The target is a bacterial EthD family reductase, with the sequence: MFKAFVFLKRKDGMSVEEFRSYYETTHALLGKRMLPNLKKYVRHYLNPVGDDGVDDMPYDVITELWFDDRADFDVGMAHISDPDNARIIGEDEENLFDRSAIRFVTVEDAETELDKGYTSQI

The starting binder is a nanobody, numbered sequentially along its chain: QLQLVESGGGLVQPGGSLRLSCEASGFTLSGSNAAWYRQAPGKQRELVAMIYKGDALNYADSVKGRFTISRDNAKNTVYLQMNSLRPEDTAIYYCAKRDTRQPMPYDYYWGKGTPVTVSS

A model of the two together, with the target as the first chain:
Amino acid sequence: MFKAFVFLKRKDGMSVEEFRSYYETTHALLGKRMLPNLKKYVRHYLNPVGDDGVDDMPYDVITELWFDDRADFDVGMAHISDPDNARIIGEDEENLFDRSAIRFVTVEDAETELDKGYTSQI
Amino acid sequence: QLQLVESGGGLVQPGGSLRLSCEASGFTLSGSNAAWYRQAPGKQRELVAMIYKGDALNYADSVKGRFTISRDNAKNTVYLQMNSLRPEDTAIYYCAKRDTRQPMPYDYYWGKGTPVTVSS
């Protein structure tokens, strides 16, 4: 699987509730239509663990996207980049995201194998 | 000013060859992904070939073995060598370059296109 992650901040003047509602009811559906070859499409809405009033989180959501491989990812990106598709999704992005904050990345995984069946002590 | 200018299109017989050129000005092609797209009448624009920042290549299945994308960094130019041309290859061919100042991988600059007609 080829994985991409998009770090996103809500546009100024938008509440967290408005942002989540718009993303789930409008933008996520549009994203699904624009990327018919997606294997996974998940929004990870962030909840700060700290207790110091971290309303200045640099991101509100991390969106996870899966494709079969790099070539399939490139086909998906090419489909969105069509001028008509790019206009449609770009206009919707302006309703929802602070574009200056967006970071779009792919990842290289490094995994530690974990022990299974551990018995708790006391 | 940022521009992509395609050239090398024209009329060619089936089985013939053409070499398309895309010269960039105002930015460097070696620092980003570059691609050739085509659009036939009444159809959506489709990817033909891509050359990545690291020189890896990707081709549409319909052109594999017939078309070759390449880049000349000294001339800031991307090429599409099209061999064994078929009537189905008739389209306007567009050069596209990923805009690395924008956050999305689908934020592209587009050329105005160069027409290719494959016909006897």

All structures and binding effects described here are predicted by computer, and none has been measured in a laboratory.

The first trial combines Y52N in the binder's CDR2 with Y106T in its CDR3. Y52 rests against target R70 and D74 and hydrogen-bonds to D74, while Y106 lies on target M77, I80 and S81 and hydrogen-bonds to E93. Predicted binding is weaker, so the starting design remains the parent, the best design so far and the basis for the next trial. The variant has no reliable modelled position on the target. Losing two aromatic rings probably costs packing, but neither substitution can be blamed individually.

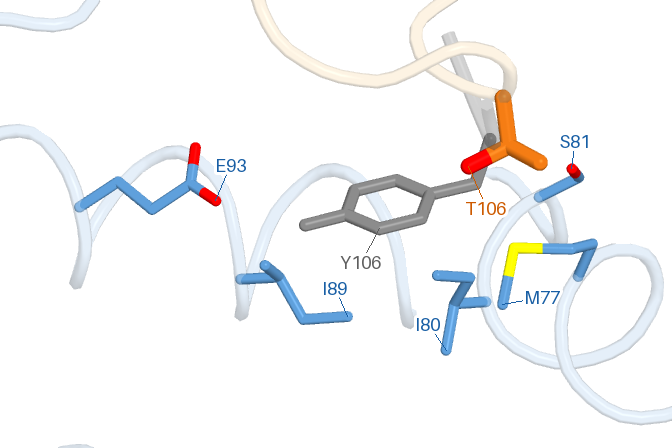
Y106T is shown near target M77, I80, S81 and E93, with the old side chain in gray, the new one in orange and target residues in blue. In every panel, a dashed line is a polar contact in that particular model; a bond that most other predictions lack is treated as absent in the text.

The next trial changes only binder position 106, where Y106H replaces the tyrosine that touches target M77, I80, S81 and E93. This variant ranks lower than the parent, and its contacts are uncertain. Histidine is aromatic and can form hydrogen bonds, but it may be too short to cover the hydrophobic patch and still reach E93.

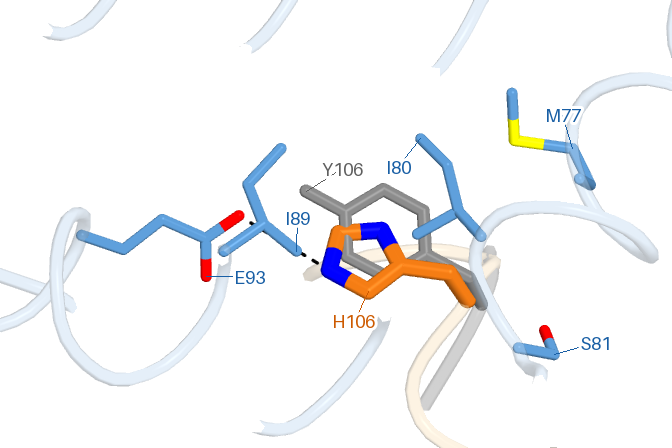
Y106H is shown with target M77, I80, S81 and E93.

Y106F keeps the six-membered ring that lies on target M77 and I80, removing only the hydroxyl that bonds to E93. The substitution is predicted to be damaging, and the binder cannot be placed with confidence. Since the rest of the side chain is unchanged, the hydroxyl itself appears to matter, probably as a donor to the glutamate.

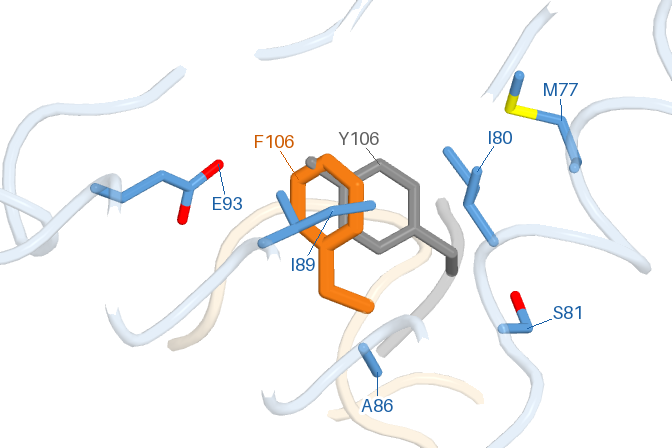
Y106F is shown beside target M77, I80, S81 and E93.

In CDR2, N58Y puts a tyrosine in place of an asparagine that only grazes target A71 and D74. Predicted binding is stronger, and this variant becomes the parent. Y58 now lies against target V75. The likely benefit is that a broad ring can cover a nonpolar spot on the helix that the short, polar asparagine leaves unused.

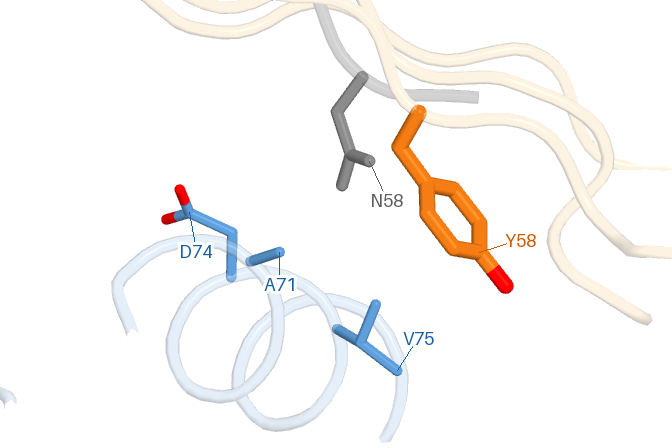
N58Y is shown with target A71, D74 and V75.

M104R, in CDR3, exchanges a methionine that contacts target I102 and F104 for a positively charged residue. The change is predicted to stabilize the complex and is carried forward with N58Y. Binder R104 still touches target I102 and adds a hydrogen bond to the backbone of target R99. Arginine offers a hydrocarbon stem for packing and a polar tip for bonding, which seem to outweigh the nearby like charge of R99. Other contacts shift too and may contribute: binder L47, Y106 and Y108 gain packing on target V75, F104 and A78, respectively, while the losses include a salt bridge from binder D107 to R99.

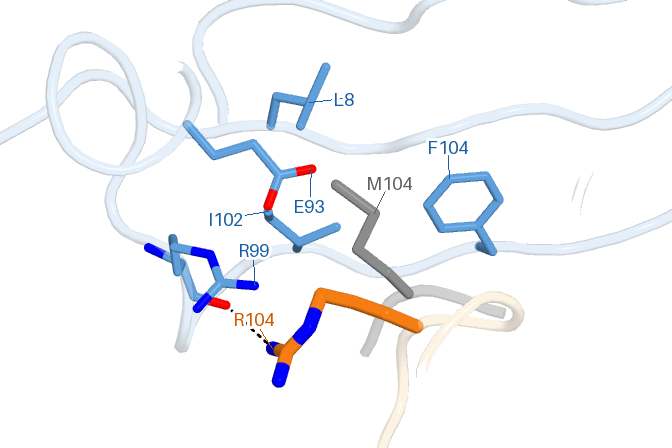
M104R is shown among target E93, R99, I102 and F104.

One position earlier in the loop, P103G removes a proline that only brushes target I102, R103 and F104. The variant ranks lower, and the parent keeps its proline. In the model, G103 forms a backbone-to-backbone hydrogen bond with target F104, binder Q44 bonds to target N85, and binder R98 makes a salt bridge with target D74. These gains do not explain the result. One possibility is that glycine loosens the loop, making it costlier to hold in the bound shape.

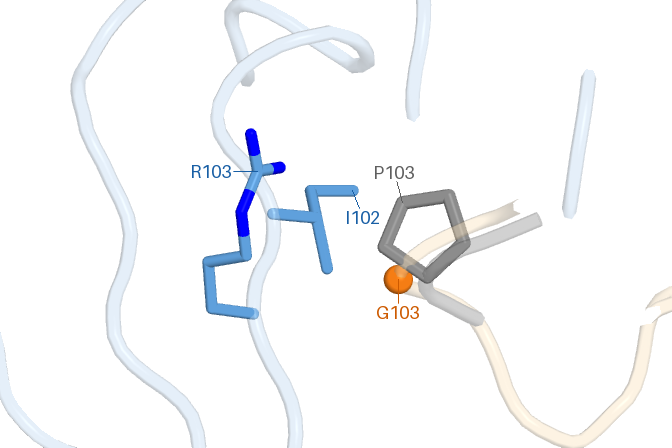
P103G is shown next to target I102 and R103.

Y108F takes the hydroxyl off a CDR3 tyrosine that sits on target A78 and S81. It is predicted to be tolerated, with no clear gain, so the parent retains Y108. F108 keeps both contacts and also reaches target M77, while binder W110 picks up A78. The ring appears to do the useful work here, with little need for the hydroxyl.

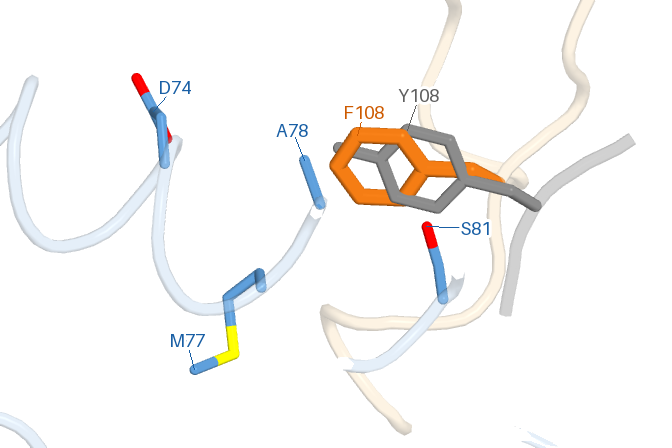
Y108F is shown with target M77, A78 and S81.

Q102G and P105G are tried together in CDR3. Binder Q102 has no consistent contact with the target, whereas P105 nestles against target F73, M77 and F104. Predicted binding is much weaker, and no dependable bound arrangement emerges. Loss of the proline's hydrophobic packing is a plausible cause, as is the flexibility of two added glycines, but the trial does not separate the substitutions.

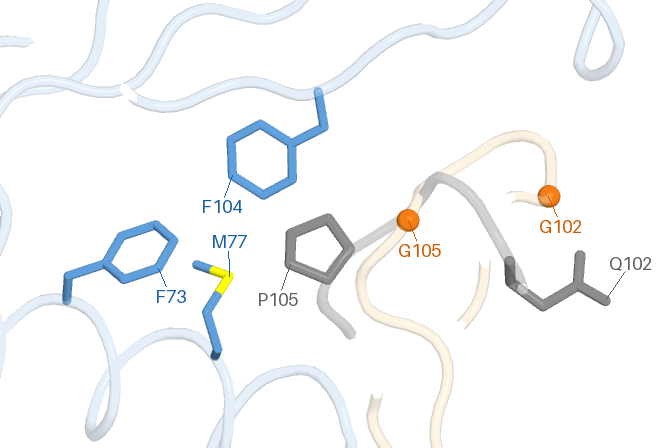
P105G and Q102G are shown with target F73, M77 and F104.

P105I offers the same patch of target F73, M77 and F104 a branched hydrophobic side chain in place of the proline. This is predicted to destabilize the complex severely, and the new contacts cannot be assigned. Hydrophobic character alone seems insufficient: the site probably depends on proline's compact shape, its restraint of the backbone, or both.

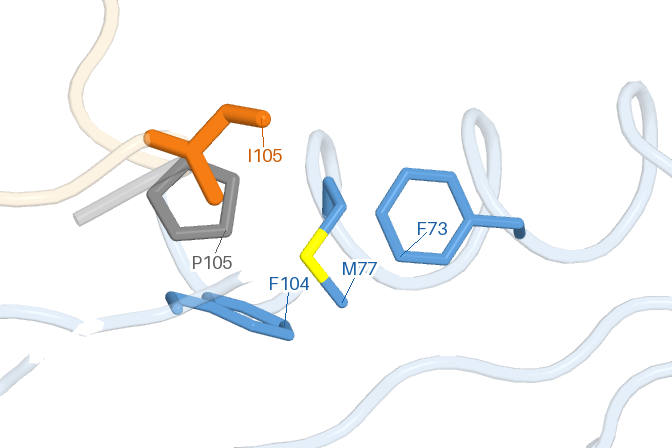
P105I is shown against target F73, M77 and F104.

Y106F is now tried in the parent carrying Y58 and R104, where binder Y106 touches target M77, I80, E93 and F104 and hydrogen-bonds to E93. Once again it ranks lower. This time the contacts can be read: the ring stays on M77, I80 and F104 but loses E93, and binder R104 loses its bond to the backbone of target R99. This supports the inference that the hydroxyl anchors the tyrosine and may help position the surrounding loop.

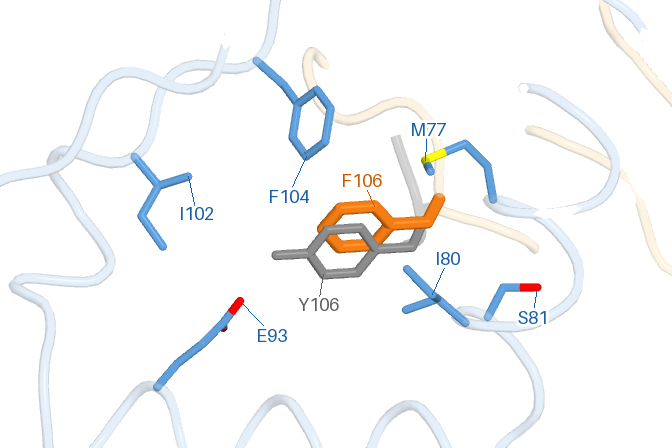
Y106F is shown with target M77, I80, E93 and F104.

In CDR1, N33F enlarges a residue that lightly touches target R70 and D74. The substitution is predicted to be damaging and is not kept. F33 presses against D74, while binder Y52 loses its own packing on that residue. The new ring may simply compete with its neighbor, and it offers the charged aspartate no hydrogen bond.

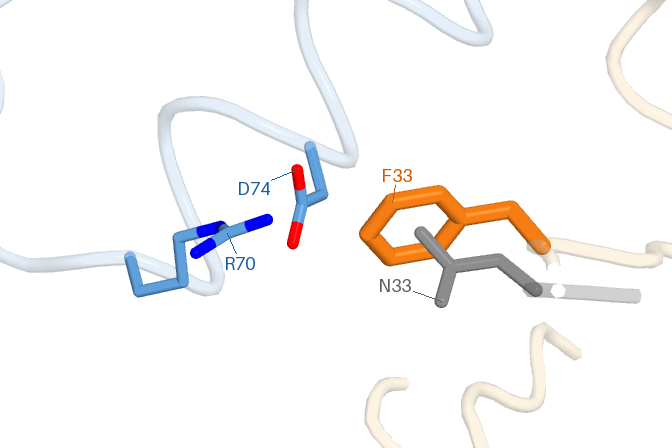
N33F is shown near target R70 and D74.

Y58P and R104F together alter both positions changed so far. Binder Y58 covers target V75, and R104 touches target I102 while bonding to the backbone of R99. The pair ranks far below the parent and gives no trustworthy picture of the interface. Proline could distort the backbone at position 58, and phenylalanine cannot supply arginine's hydrogen bond, so either or both may be responsible.

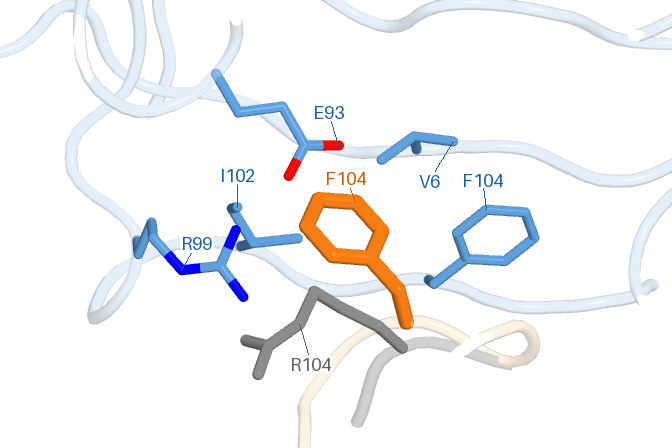
The binder substitution R104F is shown with target E93, R99, I102 and F104.

P105N places a small polar amide where the binder's proline meets target F73, M77 and F104. Predicted binding is far weaker, with the binder's placement unresolved. An amide is a poor match for this nonpolar patch, but because isoleucine also fares badly, the loss of the proline ring is the more likely common cause.

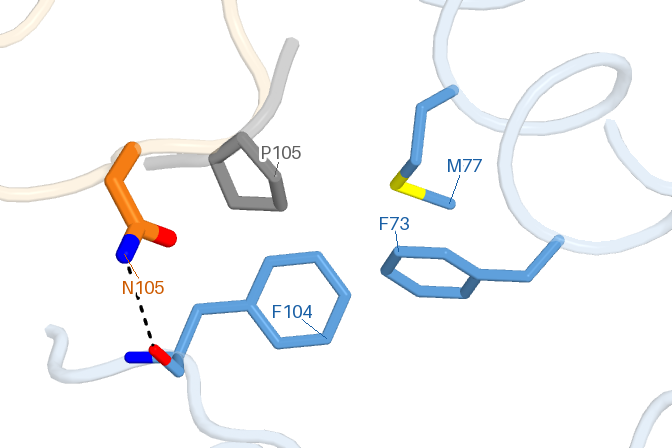
P105N is shown beside target F73, M77 and F104.

Y108K swaps the binder ring lying over target A78 and S81 for a flexible, charged chain. It is predicted to be highly damaging, and the modelled complex is too uncertain to show new contacts. Given that phenylalanine is tolerated here, this stretch of helix probably favors a flat aromatic cover, which lysine cannot provide.

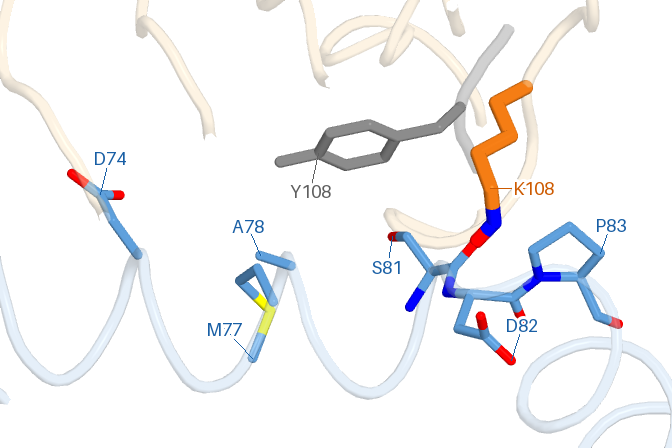
Y108K is shown with target D74, M77, A78, S81 and D82.

Y52N is next paired with Q102S. In the parent, binder Y52 both touches and hydrogen-bonds to target D74, while Q102 has no lasting partner on the target. The combination is predicted to be strongly advantageous and becomes the parent. N52 keeps the bond to D74 with a smaller side chain, and S102 likewise makes no stable target contact. Elsewhere, binder Y37 gains a hydrogen bond to target S81, R45 a salt bridge with target D84, and R104 packing on target R99. Less bulk at position 52 may let the binder settle more favorably, or serine may alter the CDR3 loop, but neither substitution is tested alone. The lower rank of Y52N with Y106T may therefore reflect the loss of Y106, although that trial has a different parent.

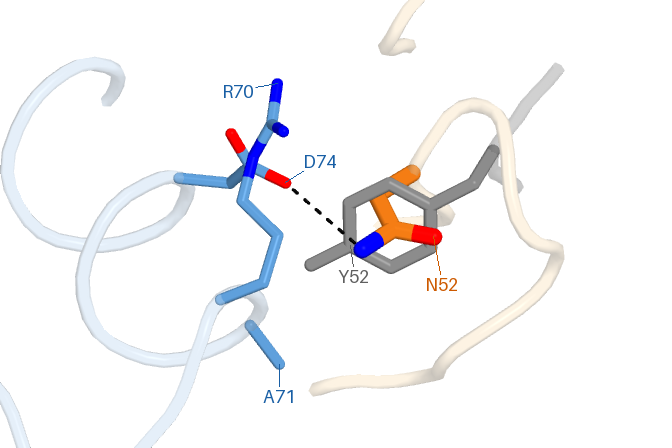
Y52N is shown with target R70, A71 and D74.

The best design overall carries Y52N, N58Y, Q102S and M104R, ranks far higher than the start and has a confidently predicted interface. Its sequence is: QLQLVESGGGLVQPGGSLRLSCEASGFTLSGSNAAWYRQAPGKQRELVAMINKGDALYYADSVKGRFTISRDNAKNTVYLQMNSLRPEDTAIYYCAKRDTRSPRPYDYYWGKGTPVTVSS

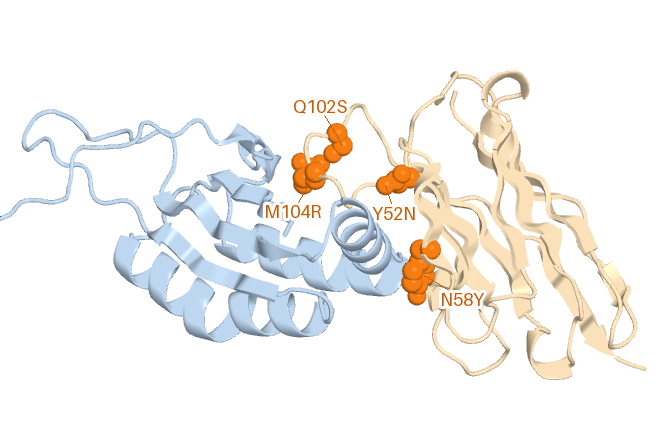
The whole final complex is shown with the target in pale blue, the binder in pale orange and the side chains that differ from the start as orange spheres.

Against this target, the predictions favor a CDR3 that fits closely over the hydrophobic surface formed by target F73, M77, I80 and F104. That means proline at binder position 105 and tyrosine at 106, with its hydroxyl reaching target E93. Around them, the predictions prefer proline at 103, arginine at 104 to bond with the backbone of target R99, and either tyrosine or phenylalanine at 108 over target A78 and S81.

Outside CDR3, they favor tyrosine at binder position 58 against target V75. The best design meets target D74 with small hydrogen-bonding side chains, N33 and N52, although the benefit of N52 is seen only alongside S102. Its framework also carries part of the interface: Y37 and W110 engage the region around target S81, and R45 pairs with the acidic target residues D82 and D84.

The predictions argue against glycine at binder position 103, replacing P105 or Y106, lysine at 108, phenylalanine at 33, and the pairing of proline at 58 with phenylalanine at 104. Added contacts alone do not ensure stronger predicted binding, and the favored designs gain theirs while preserving the prolines and aromatic rings of CDR3.